An arginine projects from a helix on the target, close to an extended strand, and the two helped frame the site explored here. The target is an antibiotic biosynthesis monooxygenase family protein from Streptacidiphilus, possibly just one domain of it, and the binder is a 123-residue nanobody.

Target: MTAVDSAADAGLVRVLLRMEVRPGTEADFEQTWLEIGRRIAEQPANLGQQLVRSTTDPHVYFVVTDWADETSFRTFELSAPHQENRAALNRFRVAGEMTVTRLVHRLEVAS

Starting nanobody: QVQLVESGGGLAKPGGSLRLSCVATGTTGSLGIAGWYRQAPGKDRELVAEIFPNGTAKYADSVKGRFTISRDDAKNAVYLQMSDLKSEDTAVYYCNIELTRLVGQVRKFEPYWGQGTRVTVSS

Here is the predicted structure of the unmutated complex.
């Protein structure tokens, strides 16, 4: 347990989501994701979001979302507004895989 | 292997009723978001109704008040009760089910589509 903080915190939670998107719907998916992401960013516990696209399989995307803690992420995940968000994105998705992780190290290159 | 077993379609008269069933078998997964779409000849497939894990449902405006979607999570099943049927409800109806399962630490989401169930409403 860290000696610095008496309330041990799990730290930053990073959710990694791989999405296979139905061919021909990529532009609509990206627009829909962006609109949803702007709403998610209003959550106080959301620390950031990225949508990235595979360079080798143009139908595959990864969504990276950062959260202050796992409890806040799980509460949001189960919320009625997010269920509607998932429904909107599900129309584009052929398959998805989600893994919840904790940030352990971050090395930054000095500018 | 996941299989969606659809039933309940057929011929109905205007004002009549039908109940569609869709049951996912061959999986250890849980029912996520599920719904019904329909496609009339020469038209695009359109959403009819969907139901969320929390039991909340959404309906197309054209079926509100006439259709009711429900789910049975123990059976991995979704149902569409169609009442006060109209000729414009004639279409092939497709079940769409998301199944969620945990493989190790990875949560997988996979949507599946039924083969389609014909509904014909004619005088």
């Amino acid at each position: 347990m860290t000696a610095v903080d008496s309330a041990a915190d799990a730290g930053l939670v990073r959710v990694l989501l791989r999405m296979e998107v139905r061919p021909g719907t990529e532009a609509d998916f990206e627009q829909t994701w962006l609109e949803i992401g702007r709403r998610i960013a209003e959550q106080p516990a959301n620390l950031g979001q990225q949508l990235v696209r595979s360079t080798t399989d143009p139908h595959v995307y990864f969504v990276v979302t950062d959260w202050a803690d796992e409890t806040s992420f799980r509460t949001f995940e189960l919320s009625a507004p997010h269920q509607e968000n998932r429904a909107a994105l599900n129309r584009f998705r052929v398959a998805g895989e989600m893994t919840v992780t904790r940030l352990v190290h971050r090395l930054e290159v000095a500018s | 292997q996941v299989q969606l077993v659809e039933s309940g379609g057929g011929l109905a008269k205007p004002g009549g009723s039908l109940r569609l069933s869709c049951v996912a078998t061959g999986t250890t997964g849980s029912l996520g978001i599920a719904g019904w779409y329909r496609q009339a000849p020469g038209k695009d497939r359109e959403l009819v109704a969907e139901i969320f894990p929390n039991g909340t449902a959404k309906y197309a405006d054209s079926v509100k008040g006439r259709f009711t979607i429900s789910r049975d999570d123990a059976k991995n099943a979704v149902y569409l009760q169609m009442s006060d049927l109209k000729s414009e409800d004639t279409a092939v109806y497709y079940c769409n089910i998301e199944l969620t399962r945990l493989v190790g630490q990875v949560r997988k989401f996979e949507p599946y589509w039924g083969q389609g169930t014909r509904v014909t409403v004619s005088s």

All structures were computed, and every binding outcome reflects a model's assessment of the interface, not a measurement. Numbering is sequential along each chain and follows no antibody scheme. Each trial changed the best design so far, called the parent.

## Trial 1: Val106 to Lys

The binder's Val106, in CDR3, rested against the target's Glu97 and was changed to Lys. Predicted affinity held steady. The lysine added a salt bridge to Glu97, perhaps too exposed to be worth much, and the parent stayed.

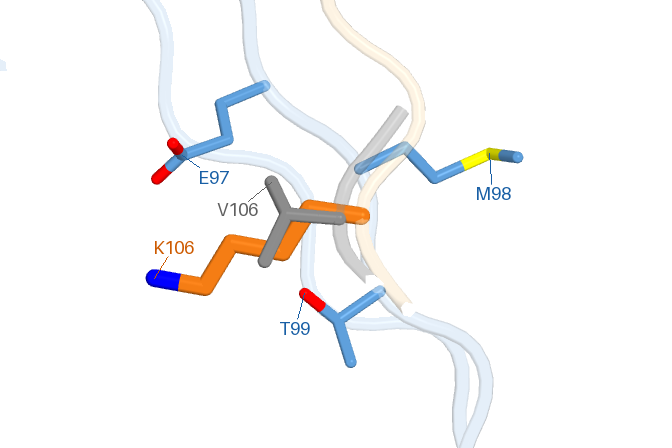
Val106 to Lys beside the target's Glu97, Met98 and Thr99, with the old side chain gray, the new one orange and target residues blue. Throughout, dashed lines are the polar contacts of just the one model drawn; the discussion ignores those that don't recur across predictions.

## Trial 2: Gln105 to Gly, Glu110 to Arg

Both changes were in CDR3, where Gln105 grazed the target's Met98 and Thr99, and Glu110 grazed its Ala95. Predicted affinity increased greatly, making this the new parent.

Arg110 lay against Ala95 and hydrogen-bonded to the target's Val94 backbone, while Gly105 only brushed Met98. The binder's Pro111 also reached the target's Asn90, though two salt bridges disappeared elsewhere. A closer fit along the strand may explain the gain, but neither change can be credited alone.

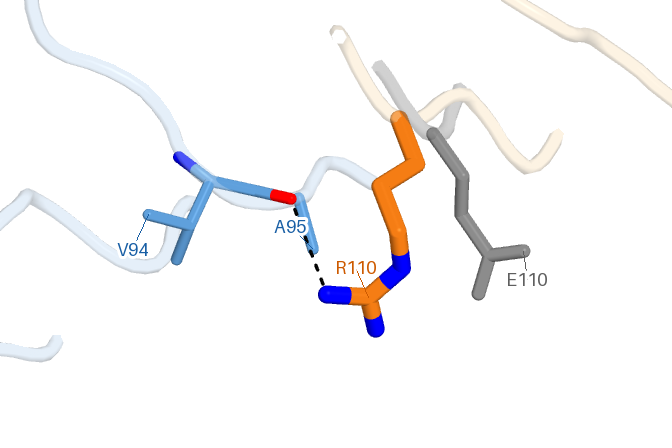
Glu110 to Arg, with the target's Val94 and Ala95.

## Trial 3: Glu50 to Thr, Phe109 to Val

Glu50, in CDR2, lightly touched the target's Ala87. Phe109, in CDR3, nestled against the target's Leu17, Arg93 and Gly96, and shared a backbone hydrogen bond with that glycine.

The predicted effect was strongly negative, and the model could not place the binder reliably. Valine may be too small to fill the ring's space, although the two changes could not be separated. Both were dropped.

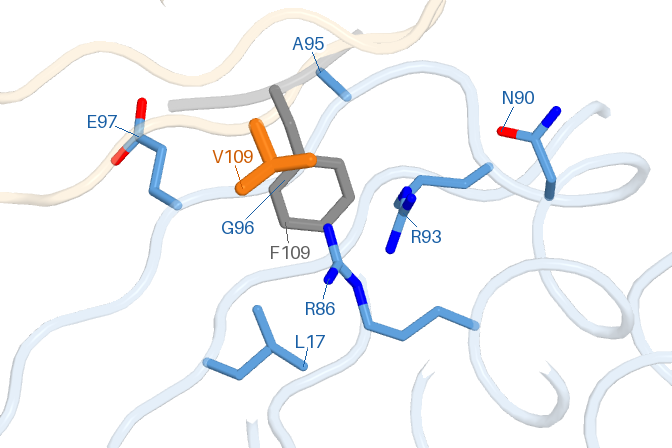
Phe109 to Val, with target residues including Leu17, Arg93 and Gly96.

## Trial 4: Glu98 to Gln

The binder's Glu98, in CDR3, formed a salt bridge with the target's Arg86 and a hydrogen bond with its Asn90. With Gln in its place, predicted affinity decreased sharply.

The hydrogen bond survived but the salt bridge did not, and the binder's Arg107 now sat near the like-charged Arg86. Since glutamine is almost the same shape as glutamate, the missing charge was the likely cause. Glu98 stayed.

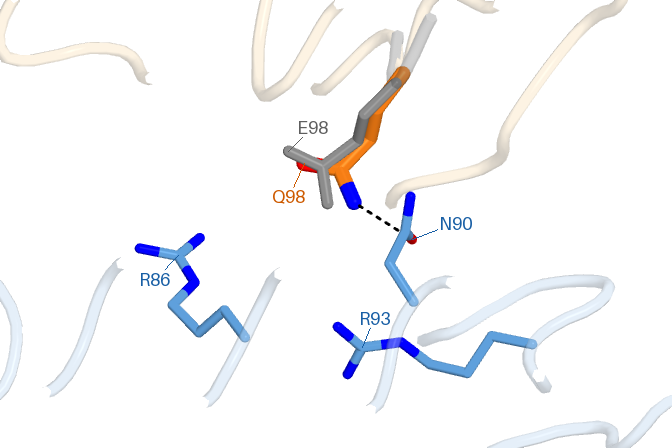
Glu98 to Gln, with the target's Arg86, Asn90 and Arg93.

## Trial 5: Glu98 to Leu, Phe109 to Tyr

These changes replaced the acid paired with the target's Arg86 and added a hydroxyl to the ring beside its Leu17 and Gly96. A large decrease in predicted affinity followed, and the pair was discarded.

No dependable binding arrangement emerged. Losing the charge could have been enough, so the trial said little about tyrosine itself.

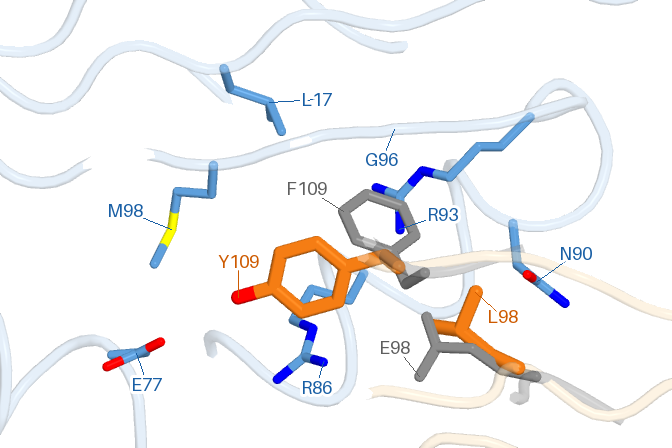
Phe109 to Tyr and Glu98 to Leu, with target residues including Leu17, Arg86, Asn90 and Gly96.

## Trial 6: Arg110 to Leu

The binder's Arg110 had been touching the target's Ala95 and hydrogen-bonding to its Val94 backbone. Leucine had a strongly negative predicted effect and was not kept.

It made no such bond and only skimmed Ala95. Nearby, the binder's Glu98 and Pro111 both lost contact with the target's Asn90, suggesting that this stretch of CDR3 sat less snugly.

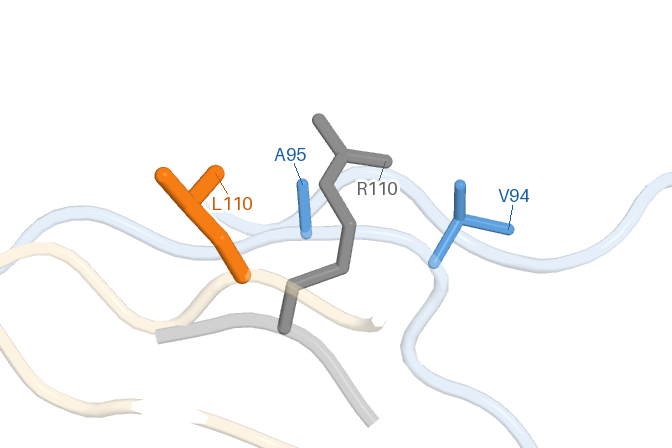
Arg110 to Leu, with the target's Val94 and Ala95.

## Trial 7: Pro53 to Tyr

Pro53, in CDR2, made only glancing contact with the target's Gln83. Changing it to Tyr left predicted affinity about the same. Both the new ring and the binder's Ile33 leaned on Gln83, but extra contact at this end of the helix apparently added little. The parent stood.

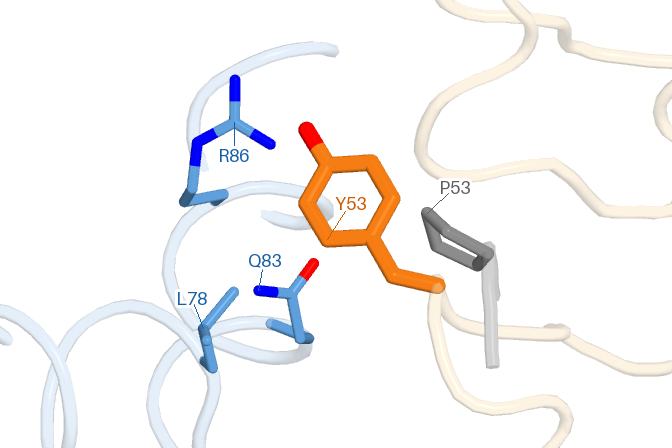
Pro53 to Tyr, with the target's Leu78, Gln83 and Arg86.

## Trial 8: Arg107 to Phe

In the parent, CDR3's Arg107 held the target's Met98 only through a hydrogen bond between their backbones. Predicted affinity increased with Phe, and this became the parent.

The ring settled against Met98 while the backbone bond remained. Methionine's flexible, nonpolar side chain suits an aromatic partner, which probably accounted for the gain.

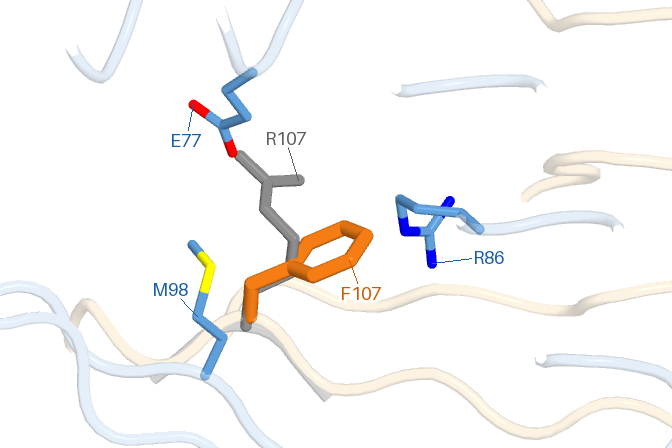
Arg107 to Phe, with the target's Glu77, Arg86 and Met98.

## Trial 9: Phe52 to Tyr

Phe52, in CDR2, lay across the target's Gln83 and Glu84. The predicted effect of Tyr was neutral, so Phe stayed. Tyrosine kept only the Gln83 contact, and its hydroxyl found no evident partner.

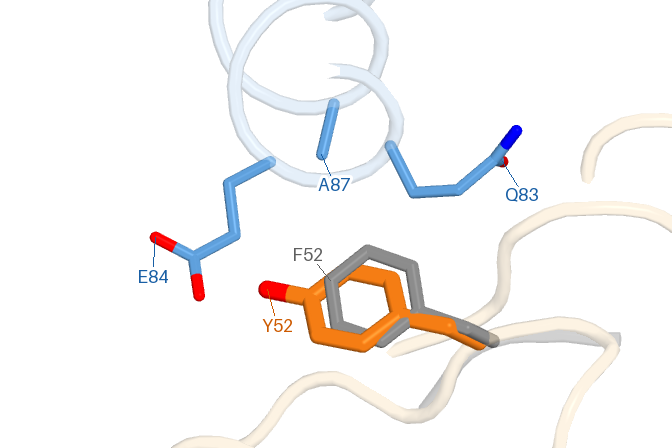
Phe52 to Tyr, with the target's Gln83, Glu84 and Ala87.

## Trial 10: Phe109 to His

This time the binder's ring against the target's Leu17, Arg93 and Gly96 was changed alone, to histidine. Predicted affinity decreased steeply, and the change was rejected.

The nanobody moved to a different position, with His109 against the target's Arg86 and the backbone bonds to Gly96 and Met98 gone. A smaller, more polar ring seemed unable to anchor CDR3 along the strand.

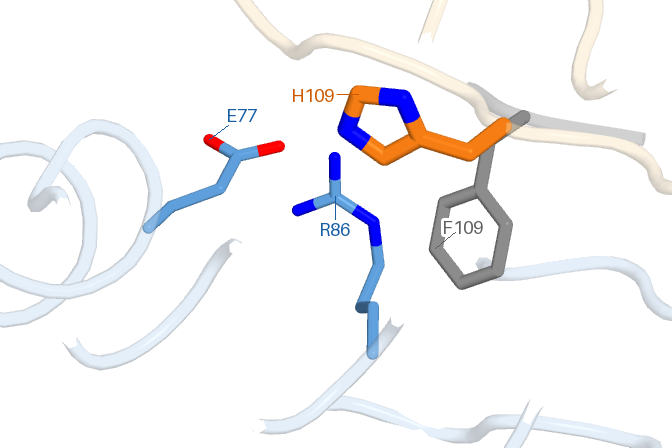
Phe109 to His, with the old binder laid onto the new pose and the target's Glu77 and Arg86 drawn.

## Trial 11: Pro111 to Ile

Pro111, in CDR3, touched the target's Asn90, Arg93 and Val94. The change to Ile had a positive predicted effect and was carried forward.

Isoleucine preserved all those contacts and added a backbone hydrogen bond with Val94. Proline has no backbone NH to donate, so replacing it probably extended the pairing with the target's strand without sacrificing fit.

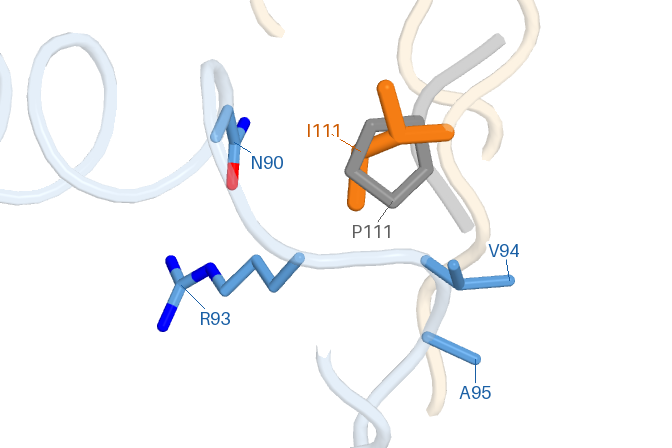
Pro111 to Ile, with the target's Asn90, Arg93, Val94 and Ala95.

## Trial 12: Ile111 to Tyr

Next, the binder's Ile111, fitted against the target's Asn90, Arg93 and Val94, became Tyr. The result was a large decrease in predicted affinity, so Ile remained.

Tyrosine kept the backbone bond and even hydrogen-bonded to Arg93, but it no longer packed against Val94. The binder's Glu98 also lost its bond to Asn90, and framework Tyr37 lost contact with the target's Arg91. The ring was probably too bulky.

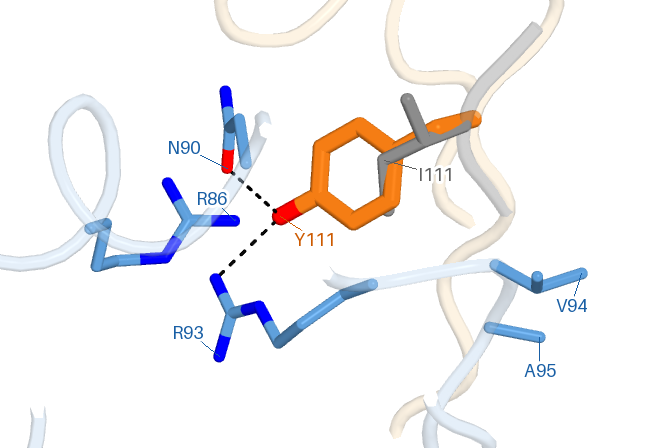
Ile111 to Tyr, with target residues including Asn90, Arg93 and Val94.

## Trial 13: Glu50 to Gly, Arg110 to Tyr

The binder's Glu50 just brushed the target's Ala87, while Arg110 now rested on its Val94 and Ala95. Together the changes made no real difference to predicted affinity, and neither was kept.

Gly50 had no consistent contact, and Tyr110 still covered Ala95. Unless the effects cancelled, position 110 may depend more on reaching Ala95, which leucine did poorly, than on positive charge.

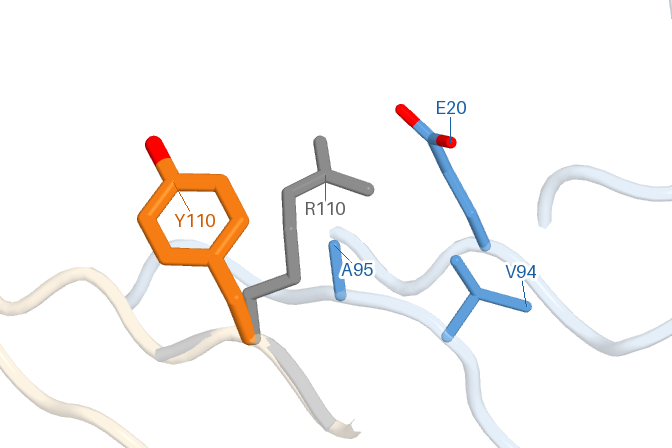
Arg110 to Tyr, with the target's Glu20, Val94 and Ala95.

## Trial 14: Glu98 to Ser

The binder's Glu98, still bound to the target's Arg86 and Asn90, was shortened to Ser. Predicted affinity decreased, and the parent stayed. Serine hardly reached Asn90 and could form no salt bridge, again pointing to the value of an acid here.

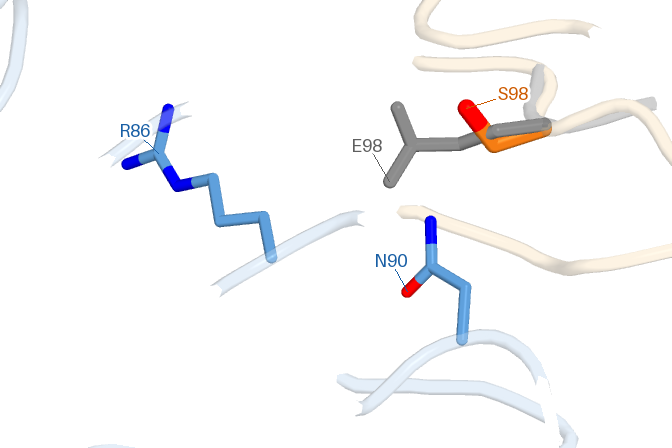
Glu98 to Ser, with the target's Arg86 and Asn90.

## Trial 15: Ile111 to Arg

Arginine replaced the binder's isoleucine beside the target's Asn90, Arg93 and Val94. The predicted effect was negative, so it was dropped.

The backbone bond persisted, but packing against Arg93 and Val94 was lost, as was the contact between the binder's Tyr37 and the target's Arg91. A new salt bridge from the binder's Arg110 to the target's Glu20 did not compensate. Like tyrosine, arginine seemed a poor fit for this space.

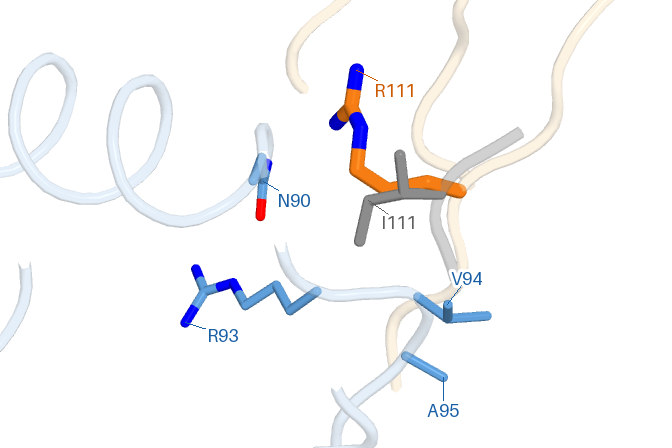
Ile111 to Arg, with the target's Asn90, Arg93, Val94 and Ala95.

## Trial 16: Phe52 to Tyr

This change was repeated in the newer parent, where Phe52 touched the target's Gln83, Glu84 and Ala87. Once more, predicted affinity was essentially unchanged, and Phe stayed. Tyrosine gave up Ala87 and the binder's Lys58 lost its salt bridge to Glu84, suggesting some slack in this region.

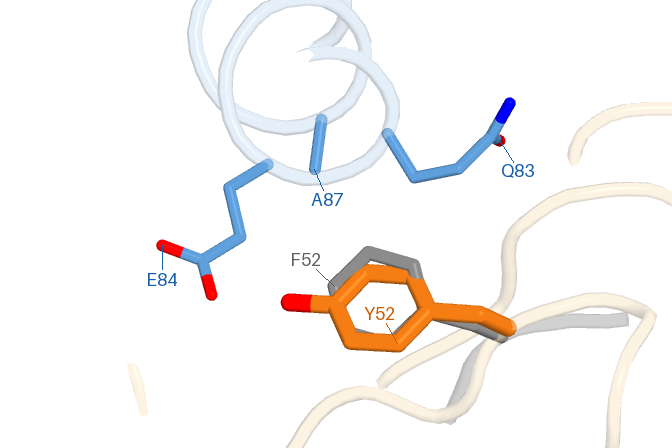
Phe52 to Tyr, with the target's Gln83, Glu84 and Ala87.

## What this target wants

The best design came from trial 11 and combined Gln105 to Gly, Arg107 to Phe, Glu110 to Arg and Pro111 to Ile. Its modelled interface was confident and its predicted affinity far above the start's.

Final nanobody: QVQLVESGGGLAKPGGSLRLSCVATGTTGSLGIAGWYRQAPGKDRELVAEIFPNGTAKYADSVKGRFTISRDDAKNAVYLQMSDLKSEDTAVYYCNIELTRLVGGVFKFRIYWGQGTRVTVSS

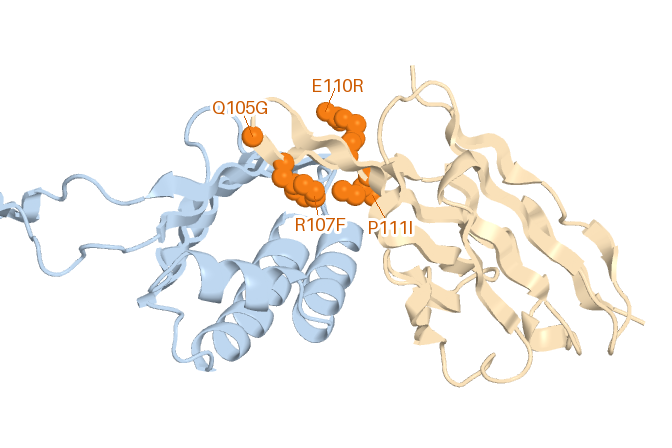
The whole final complex, with the target pale blue, the binder pale orange and side chains that differ from the start as orange spheres.

The predictions favor a CDR3 running along the target's strand, with binder positions 107, 109 and 111 making backbone hydrogen bonds to Met98, Gly96 and Val94. Their preferred side chains are nonpolar: Phe107 against Met98, Phe109 against Leu17 and Gly96, and a compact Ile111 against Asn90, Arg93 and Val94. They also favor an acid at binder position 98, facing the target's Arg86, and a side chain at 110 that covers Ala95, such as Arg or possibly Tyr.

They disfavor neutral residues at 98, a smaller polar ring at 109, leucine at 110, and long or bulky side chains at 111. CDR2 tolerated tyrosine at 52 or 53 without benefit, and an extra salt bridge to the target's Glu97 brought no predicted gain.